# Editing a minibinder against an Algoriphagus universal stress protein

The target is a universal stress protein family protein from Algoriphagus.

Target sequence: MAKTILIPTDFTVESLNLAKTALENNSNTTEKLRIILVYGQWTSSSITELLFYSKGQILEVLENEEFKCSCKMLLAKYESIIDQMSIDIFSGTNQNAFENYLEGNKVTEAYIPRNYKLKLKNRNSFNLIPFFTKSKTQLFEVNWNTVSLENSENQKNEISSLFFTHGQIAH

Starting binder: MSEIEKELLEMLRESFGDEASEEELEEYLRVLRKVVRTEPSPDAKQIKLYIKALKRLFLPDDQRRSQ

In silico complex, binder last:
């Protein structure tokens, strides 16, 4: 039976360290993995968006090219152990809704950052971490300050510049 | 090795330089090939984006553990 791992995302490559850690921890098993990358976004404040937009259209606005490329690389590298990798929106407003989400998706464990603070992209975004920590699911905390390089390399600025030059804003 | 794979490997070597061993480059080639084959005619700009993603995700831990 495949293990289902819930991982919060903020659509940055840095937040994918959670997924990378989960995949590395399971690289030696024959157990297939279902990976759900989840973002917290309330939709109740915009009835028009709920009526006229699909989840896929919301994700298309929130995703960016560097995140998509990085997800493709993870999926390709760990293809042999991944049954499914998907990106999802959680729009619930309370802990009971989150527990129902976990049960409905058959989530068996979750990863959260210890020090990294997930970015919120707009005023309707919310921090999922309190829901994770109050949940009954098995949690793994990940700290990657030990993998961080000092900003003297200027890698983020160069990557950002390249992606903007790509010019895929309309999607 | 096909001509496309030789070109991809050369692009990987140019991008990683001494930061990756030959064994690591072969793994990155395996990964990159899987993604590229889903595209009928990938241009060099797209391939460079994929290679940058590989570097950002998978560069050896000793470079990311500066403590």

All structures and outcomes here are predicted by computation, and none is measured.

## Helix 3 and the surface around target Leu74

Q: In round 1, with the starting binder as the baseline, what do L49K and L57E in helix 3 do?

A: The pair ranks far lower. Binder Leu57 rests against target Ser70 and Leu74. Glu57 adds a salt bridge to target Lys20, but puts charge beside the nonpolar Met73 and Leu74, a likely cost. The binder shifts and its Val31 loses its packing, while position 49 stays peripheral.

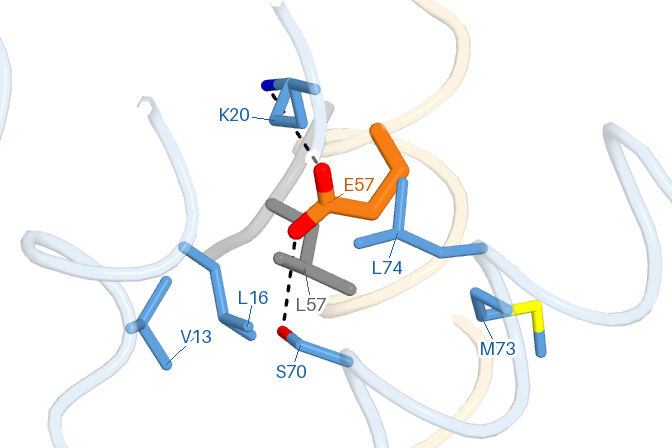
L57E, old side chain gray and new orange, with target residues including Lys20, Ser70 and Leu74 in blue. These views use one predicted model apiece and draw its polar contacts as dashes; the text goes by what most predictions agree on, which may be fewer bonds.

Q: How do Q46M, L54V and L57I, all in helix 3, fare in round 2?

A: They underperform badly in silico. Binder Val54 still meets target Met73, but Met46 loses glutamine's faint contacts, and Ile57 moves its backbone hydrogen bond from target Lys20 to Lys77. Binder Lys34 also loses its hydrogen bond, suggesting a poorer seating overall.

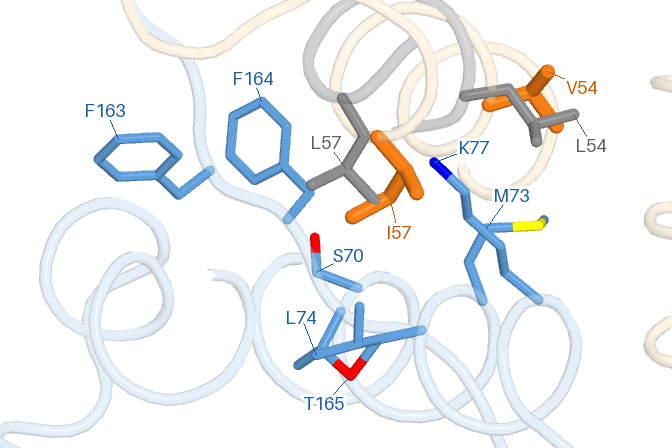
L57I and L54V near target Met73, Leu74 and Lys77, with the old binder overlaid on the new pose.

Q: What comes of K34R in helix 2, L57V and the tail edit R65Y in round 3?

A: The set is predicted to be very damaging. Binder Arg34 keeps lysine's contacts, and position 65 stays off the target. The shorter Val57 leaves target Lys20 and Ser70 for Met73 and Lys77, and binder Phe58 pulls away from target Lys20 and Leu74, which may explain the drop.

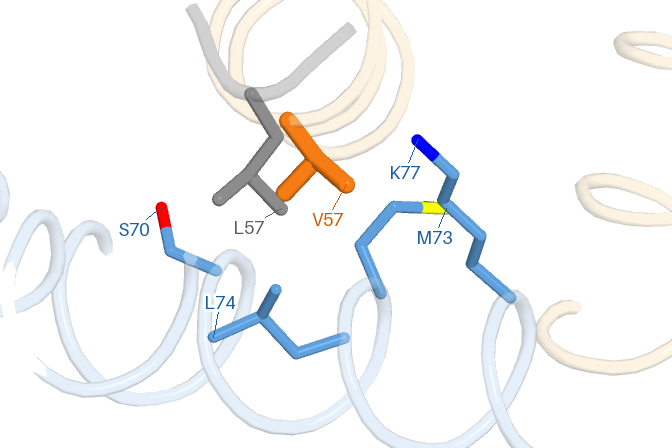
L57V near target Ser70, Met73, Leu74 and Lys77, with the old binder overlaid on the new pose.

## Helices 2 and 3 around target Met73

Q: Round 4 pairs V31F in helix 2 with R65Y. What happens?

A: The design ranks far lower. Binder Val31 nestles against target Met73, Ala76 and Lys77, where a phenyl ring may be too bulky. The variant cannot be placed reliably, so its contacts are unknown.

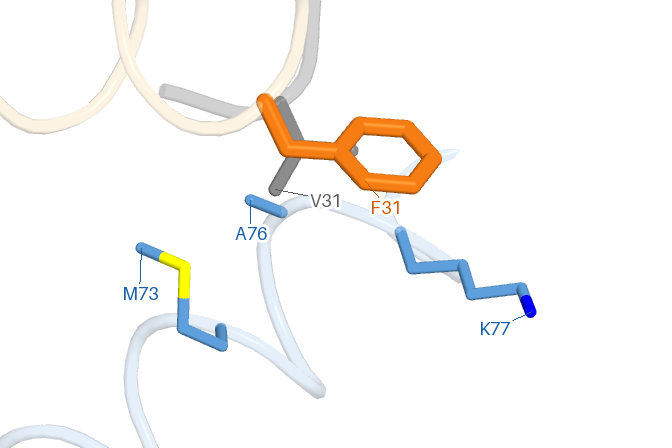
V31F beside target Met73, Ala76 and Lys77.

Q: What about R30D in helix 2, E39D in the following loop and Y50E in helix 3, in round 5?

A: They underperform severely in silico, leaving the pose uncertain. Binder Tyr50 lies across target Cys69, Lys72 and Met73 and hydrogen bonds to Lys72, whereas positions 30 and 39 only graze the target. Losing the ring is a plausible cause, though it is not isolated.

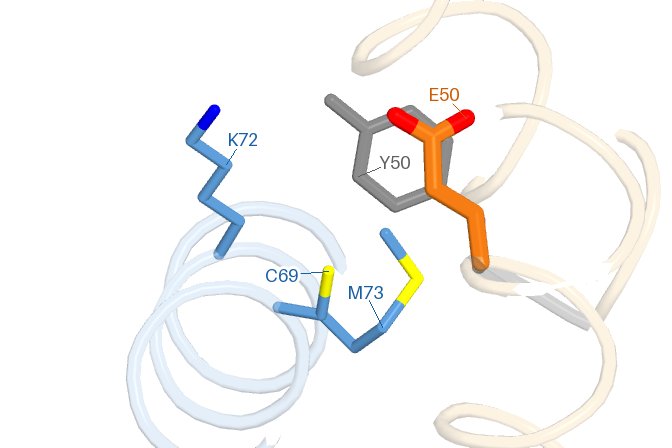
Y50E near target Cys69, Lys72 and Met73, with the variant overlaid on the earlier pose.

Q: Where do V31I and R56H leave the design in round 6?

A: It ranks about level, and the baseline stays. Binder Ile31 keeps target Met73 and Lys77 but drops Ala76. His56 in helix 3 still leans on target Val13, and its hydrogen bond to Glu66 may partly replace arginine's salt bridge.

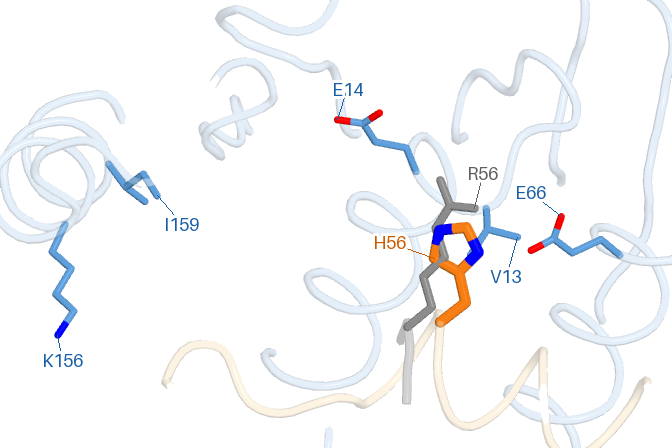
R56H beside target Val13, Glu14 and Glu66.

## Helix 3 and the tail

Q: What do the tail edits F58T and R64F bring in round 7?

A: They are predicted to be highly damaging, and no dependable pose emerges. R64F removes a positive charge near target Lys20, which should ease repulsion. F58T, however, removes the ring covering target Lys20, Leu74 and Lys77, which may matter more.

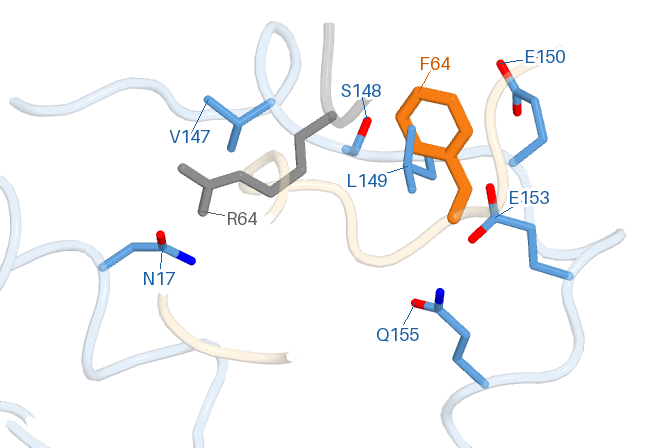
R64F near target Asn17, Val147 and Leu149, with the variant overlaid on the earlier pose.

Q: Round 8 combines A53H in helix 3 with Q67Y at the C terminus. How does it rank?

A: It ranks far lower, with no clear placement. Binder Ala53 fits against target Cys69 and Ser70, probably leaving little room for histidine. Binder Gln67 has no lasting contact to lose.

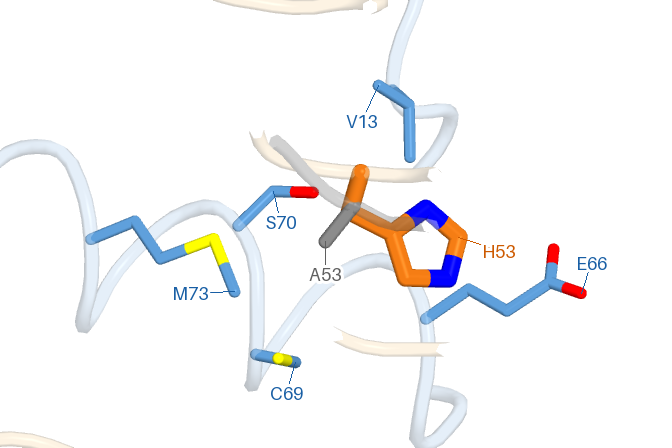
A53H near target Cys69, Ser70 and Met73.

Q: What follows from L8V in helix 1 and L57I in round 9?

A: The pair underperforms heavily in silico. Binder Ile57 keeps leucine's contacts and position 8 stays off the target, so local contacts do not explain it. Elsewhere, as the binder shifts, its Tyr50 lets go of target Lys72 and its Val31 of target Ala76.

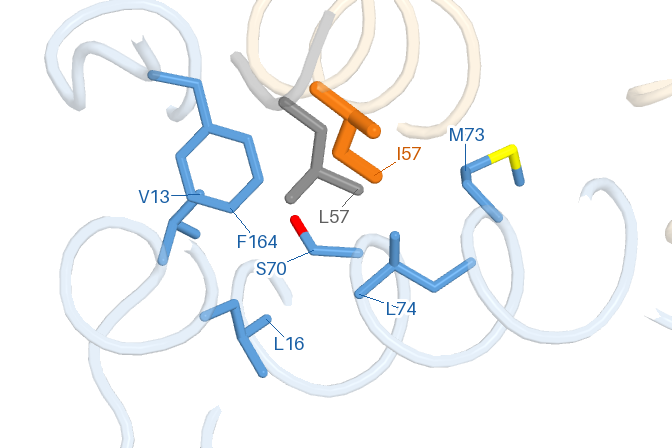
L57I near target Leu16, Ser70 and Leu74.

Q: How does round 10 go, with L49E, R56I and F58W?

A: The trio ranks far lower, and its pose is unresolved. Binder Ile56 cannot form arginine's salt bridge to target Glu66, Glu49 may repel target Glu65, and Trp58 may overfill the phenylalanine's site. Any of these could contribute.

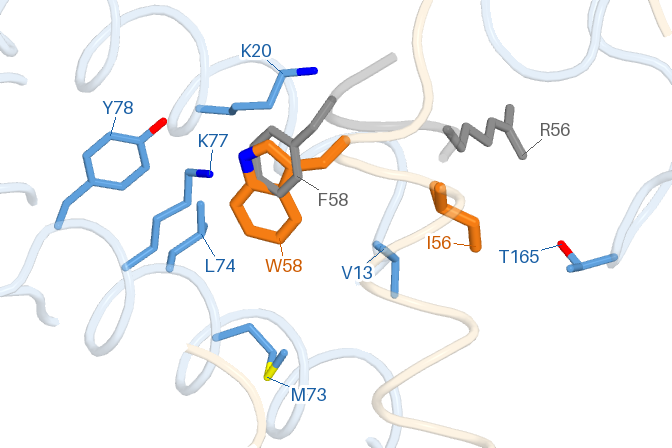
F58W and R56I near target Val13, Lys20, Leu74 and Lys77.

## Helix 2 and target Lys72 to Glu79

Q: What is the effect of V31S, V35W and R65Y in round 11?

A: The combination is predicted to be very damaging and yields no trustworthy pose. Both binder valines touch target Met73, and Val35 also meets target Lys72. Serine offers less nonpolar surface and tryptophan much more bulk, so either may spoil the fit.

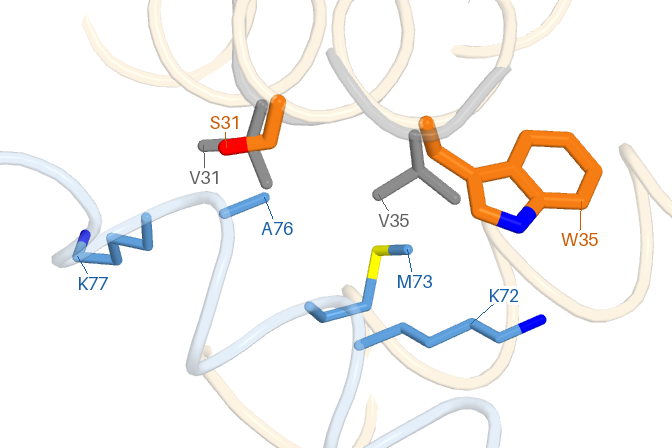
V31S and V35W near target Lys72, Met73, Ala76 and Lys77, with the variant overlaid on the earlier pose.

Q: And V31I with T38K, both in helix 2, in round 12?

A: This design outperforms the baseline in silico, and both edits carry forward. Binder Lys38 forms a salt bridge with target Glu79, where threonine has no stable contact, and Ile31 keeps target Met73 and Lys77. In the shifted pose, binder Leu57 gains Met73 too. Round 6 hints that V31I is not enough, but neither edit is tested alone.

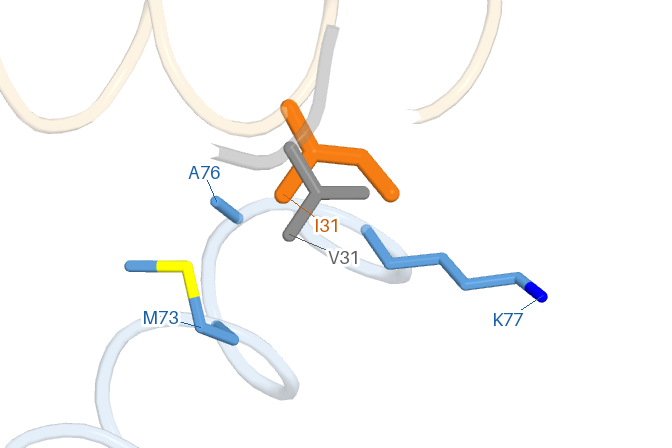
V31I beside target Met73, Ala76 and Lys77.

## Helix 3 along target Glu65 to Leu74

Q: Round 13 makes E14D in helix 1 and L54N in helix 3. What results?

A: It ranks far lower than the new baseline and cannot be placed with confidence. Binder Glu14 lies outside the interface, while Leu54 presses on target Met73. A polar amide is probably a poor partner for methionine.

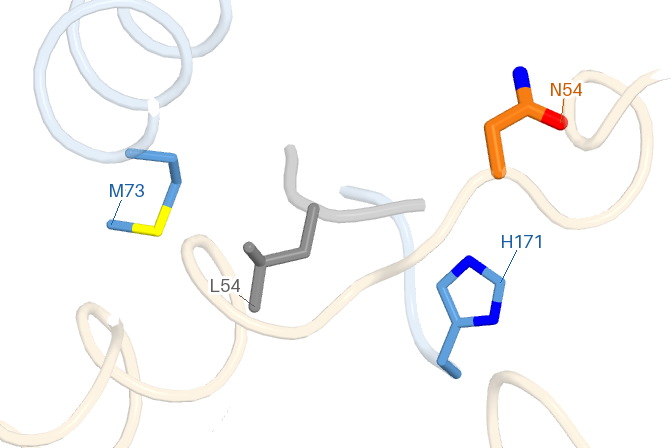
L54N near target Met73 and His171, with the variant overlaid on the earlier pose.

Q: What do L49K and L57I do in round 14?

A: They are predicted to be tolerated, ranking about even, and are not kept. Binder Lys49 settles against target Glu65, which leucine only brushes. Ile57 holds target Leu16, Lys20 and Leu74 but loses Val13, Ser70 and Met73, so gain and loss may cancel.

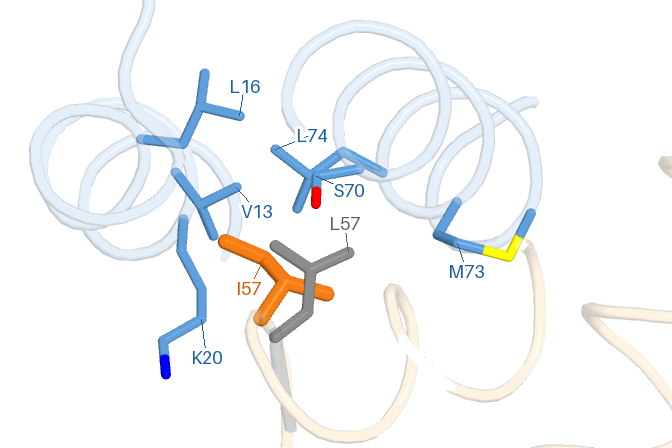
L57I among target Val13, Leu16, Lys20, Ser70, Met73 and Leu74.

Q: How do E27R in helix 2 and L54D perform in round 15?

A: They underperform sharply in silico, with no reliable pose. Binder Arg27 may repel target Lys77, which Glu27 skims. Asp54 replaces a nonpolar partner of target Met73 with a charge, echoing round 13 and suggesting that this position needs a hydrophobic residue.

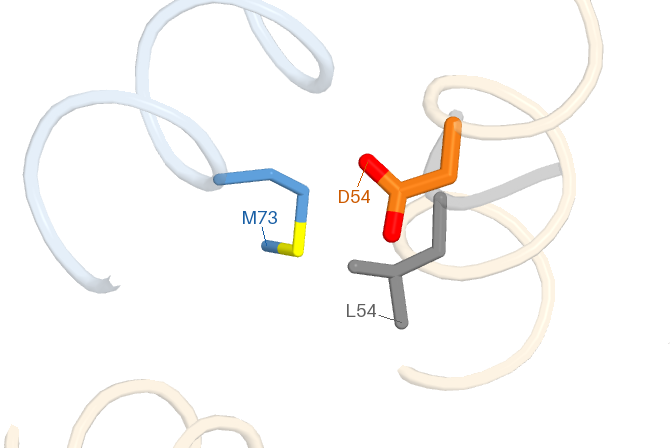
L54D beside target Met73, with the variant overlaid on the earlier pose.

Q: What about L49K with the loop edits S2T and L59P in round 16?

A: The set is predicted to be advantageous and joins the baseline. Binder Lys49 lies against target Glu65, a complementary charge, and binder Gln46 gains a hydrogen bond to it. Thr2 stays off the target. Pro59 grazes target Lys20 and may stiffen the loop, where binder Phe58 regains that lysine. Binder Leu57 loses target Val13, Leu16 and Met73. No single edit can take the credit.

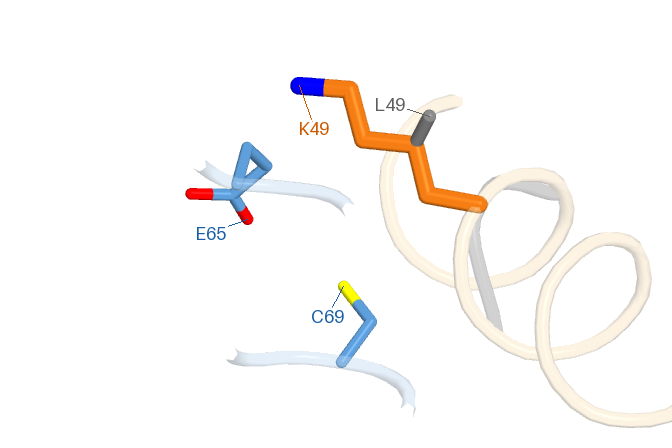
L49K near target Glu65 and Cys69, with the old binder overlaid on the new pose.

Q: Round 17 couples L57I with the tail edit D62A. What changes?

A: The ranking is essentially unchanged, so the baseline stands. Binder Ile57 trades target Ser70 for Leu16 while keeping Leu74 and the backbone bond to Lys20. Binder Ala53 also loses target Ser70, and position 62 stays clear of the interface.

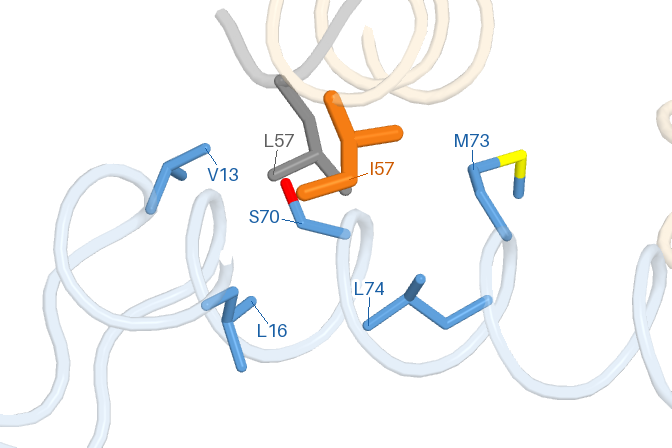
L57I near target Leu16, Ser70 and Leu74.

Q: What do R56Y and L57Y produce in round 18?

A: They rank lower and are dropped. The binder's tyrosines add hydrogen bonds, Tyr56 to target Asn17 and Tyr57 to target Ser70 and the Val13 backbone. But the salt bridge to target Glu66 goes, along with binder Ala53's packing and Tyr50's hydrogen bond. The rings may lever helix 3 out of place.

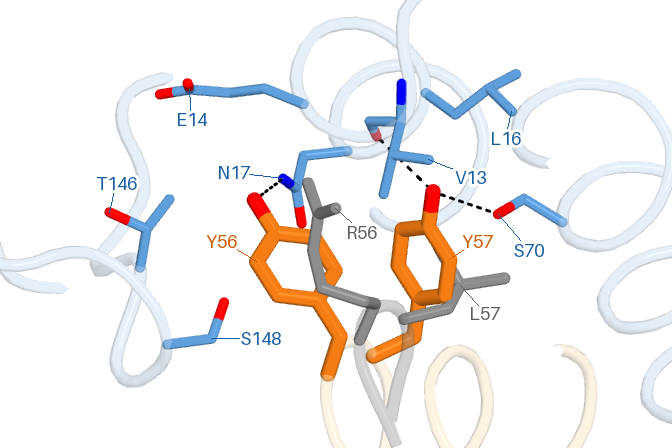
L57Y and R56Y near target Val13, Leu16, Asn17 and Ser70.

## The whole interface

The best design comes from round 16. It carries S2T, V31I, T38K, L49K and L59P, ranks far higher than the start and has a confidently predicted interface.

Final binder: MTEIEKELLEMLRESFGDEASEEELEEYLRILRKVVRKEPSPDAKQIKKYIKALKRLFPPDDQRRSQ

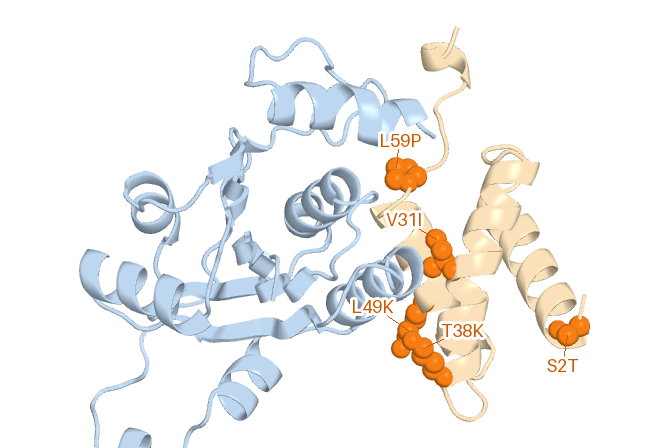
The final complex, target pale blue and binder pale orange, with side chains that differ from the start as orange spheres.

The predictions favor a nonpolar cover over target Met73 and Leu74: valine or isoleucine at binder position 31, Val35, Leu54, and the rings of Tyr50 and Phe58, with small Ala53 against target Cys69 and Ser70. Leucine suits binder position 57, where isoleucine is tolerated only in some combinations.

At the rim they favor complementary polar groups. Binder Arg56 meets target Glu66, binder Gln46 and Lys49 meet target Glu65, and binder Glu27 and Glu39 pair with target Lys77 and Lys72. Binder Lys34 hydrogen bonds to the backbone of target Ala76. Binder Lys38 is retained, although its salt bridge is absent from the final model.

Because the edits come in groups, individual effects remain inferences. The predictions disfavor designs with polar residues at binder position 54, glutamate at 57, bulky rings at 31, 35 or 53, or no ring at 50 or 58.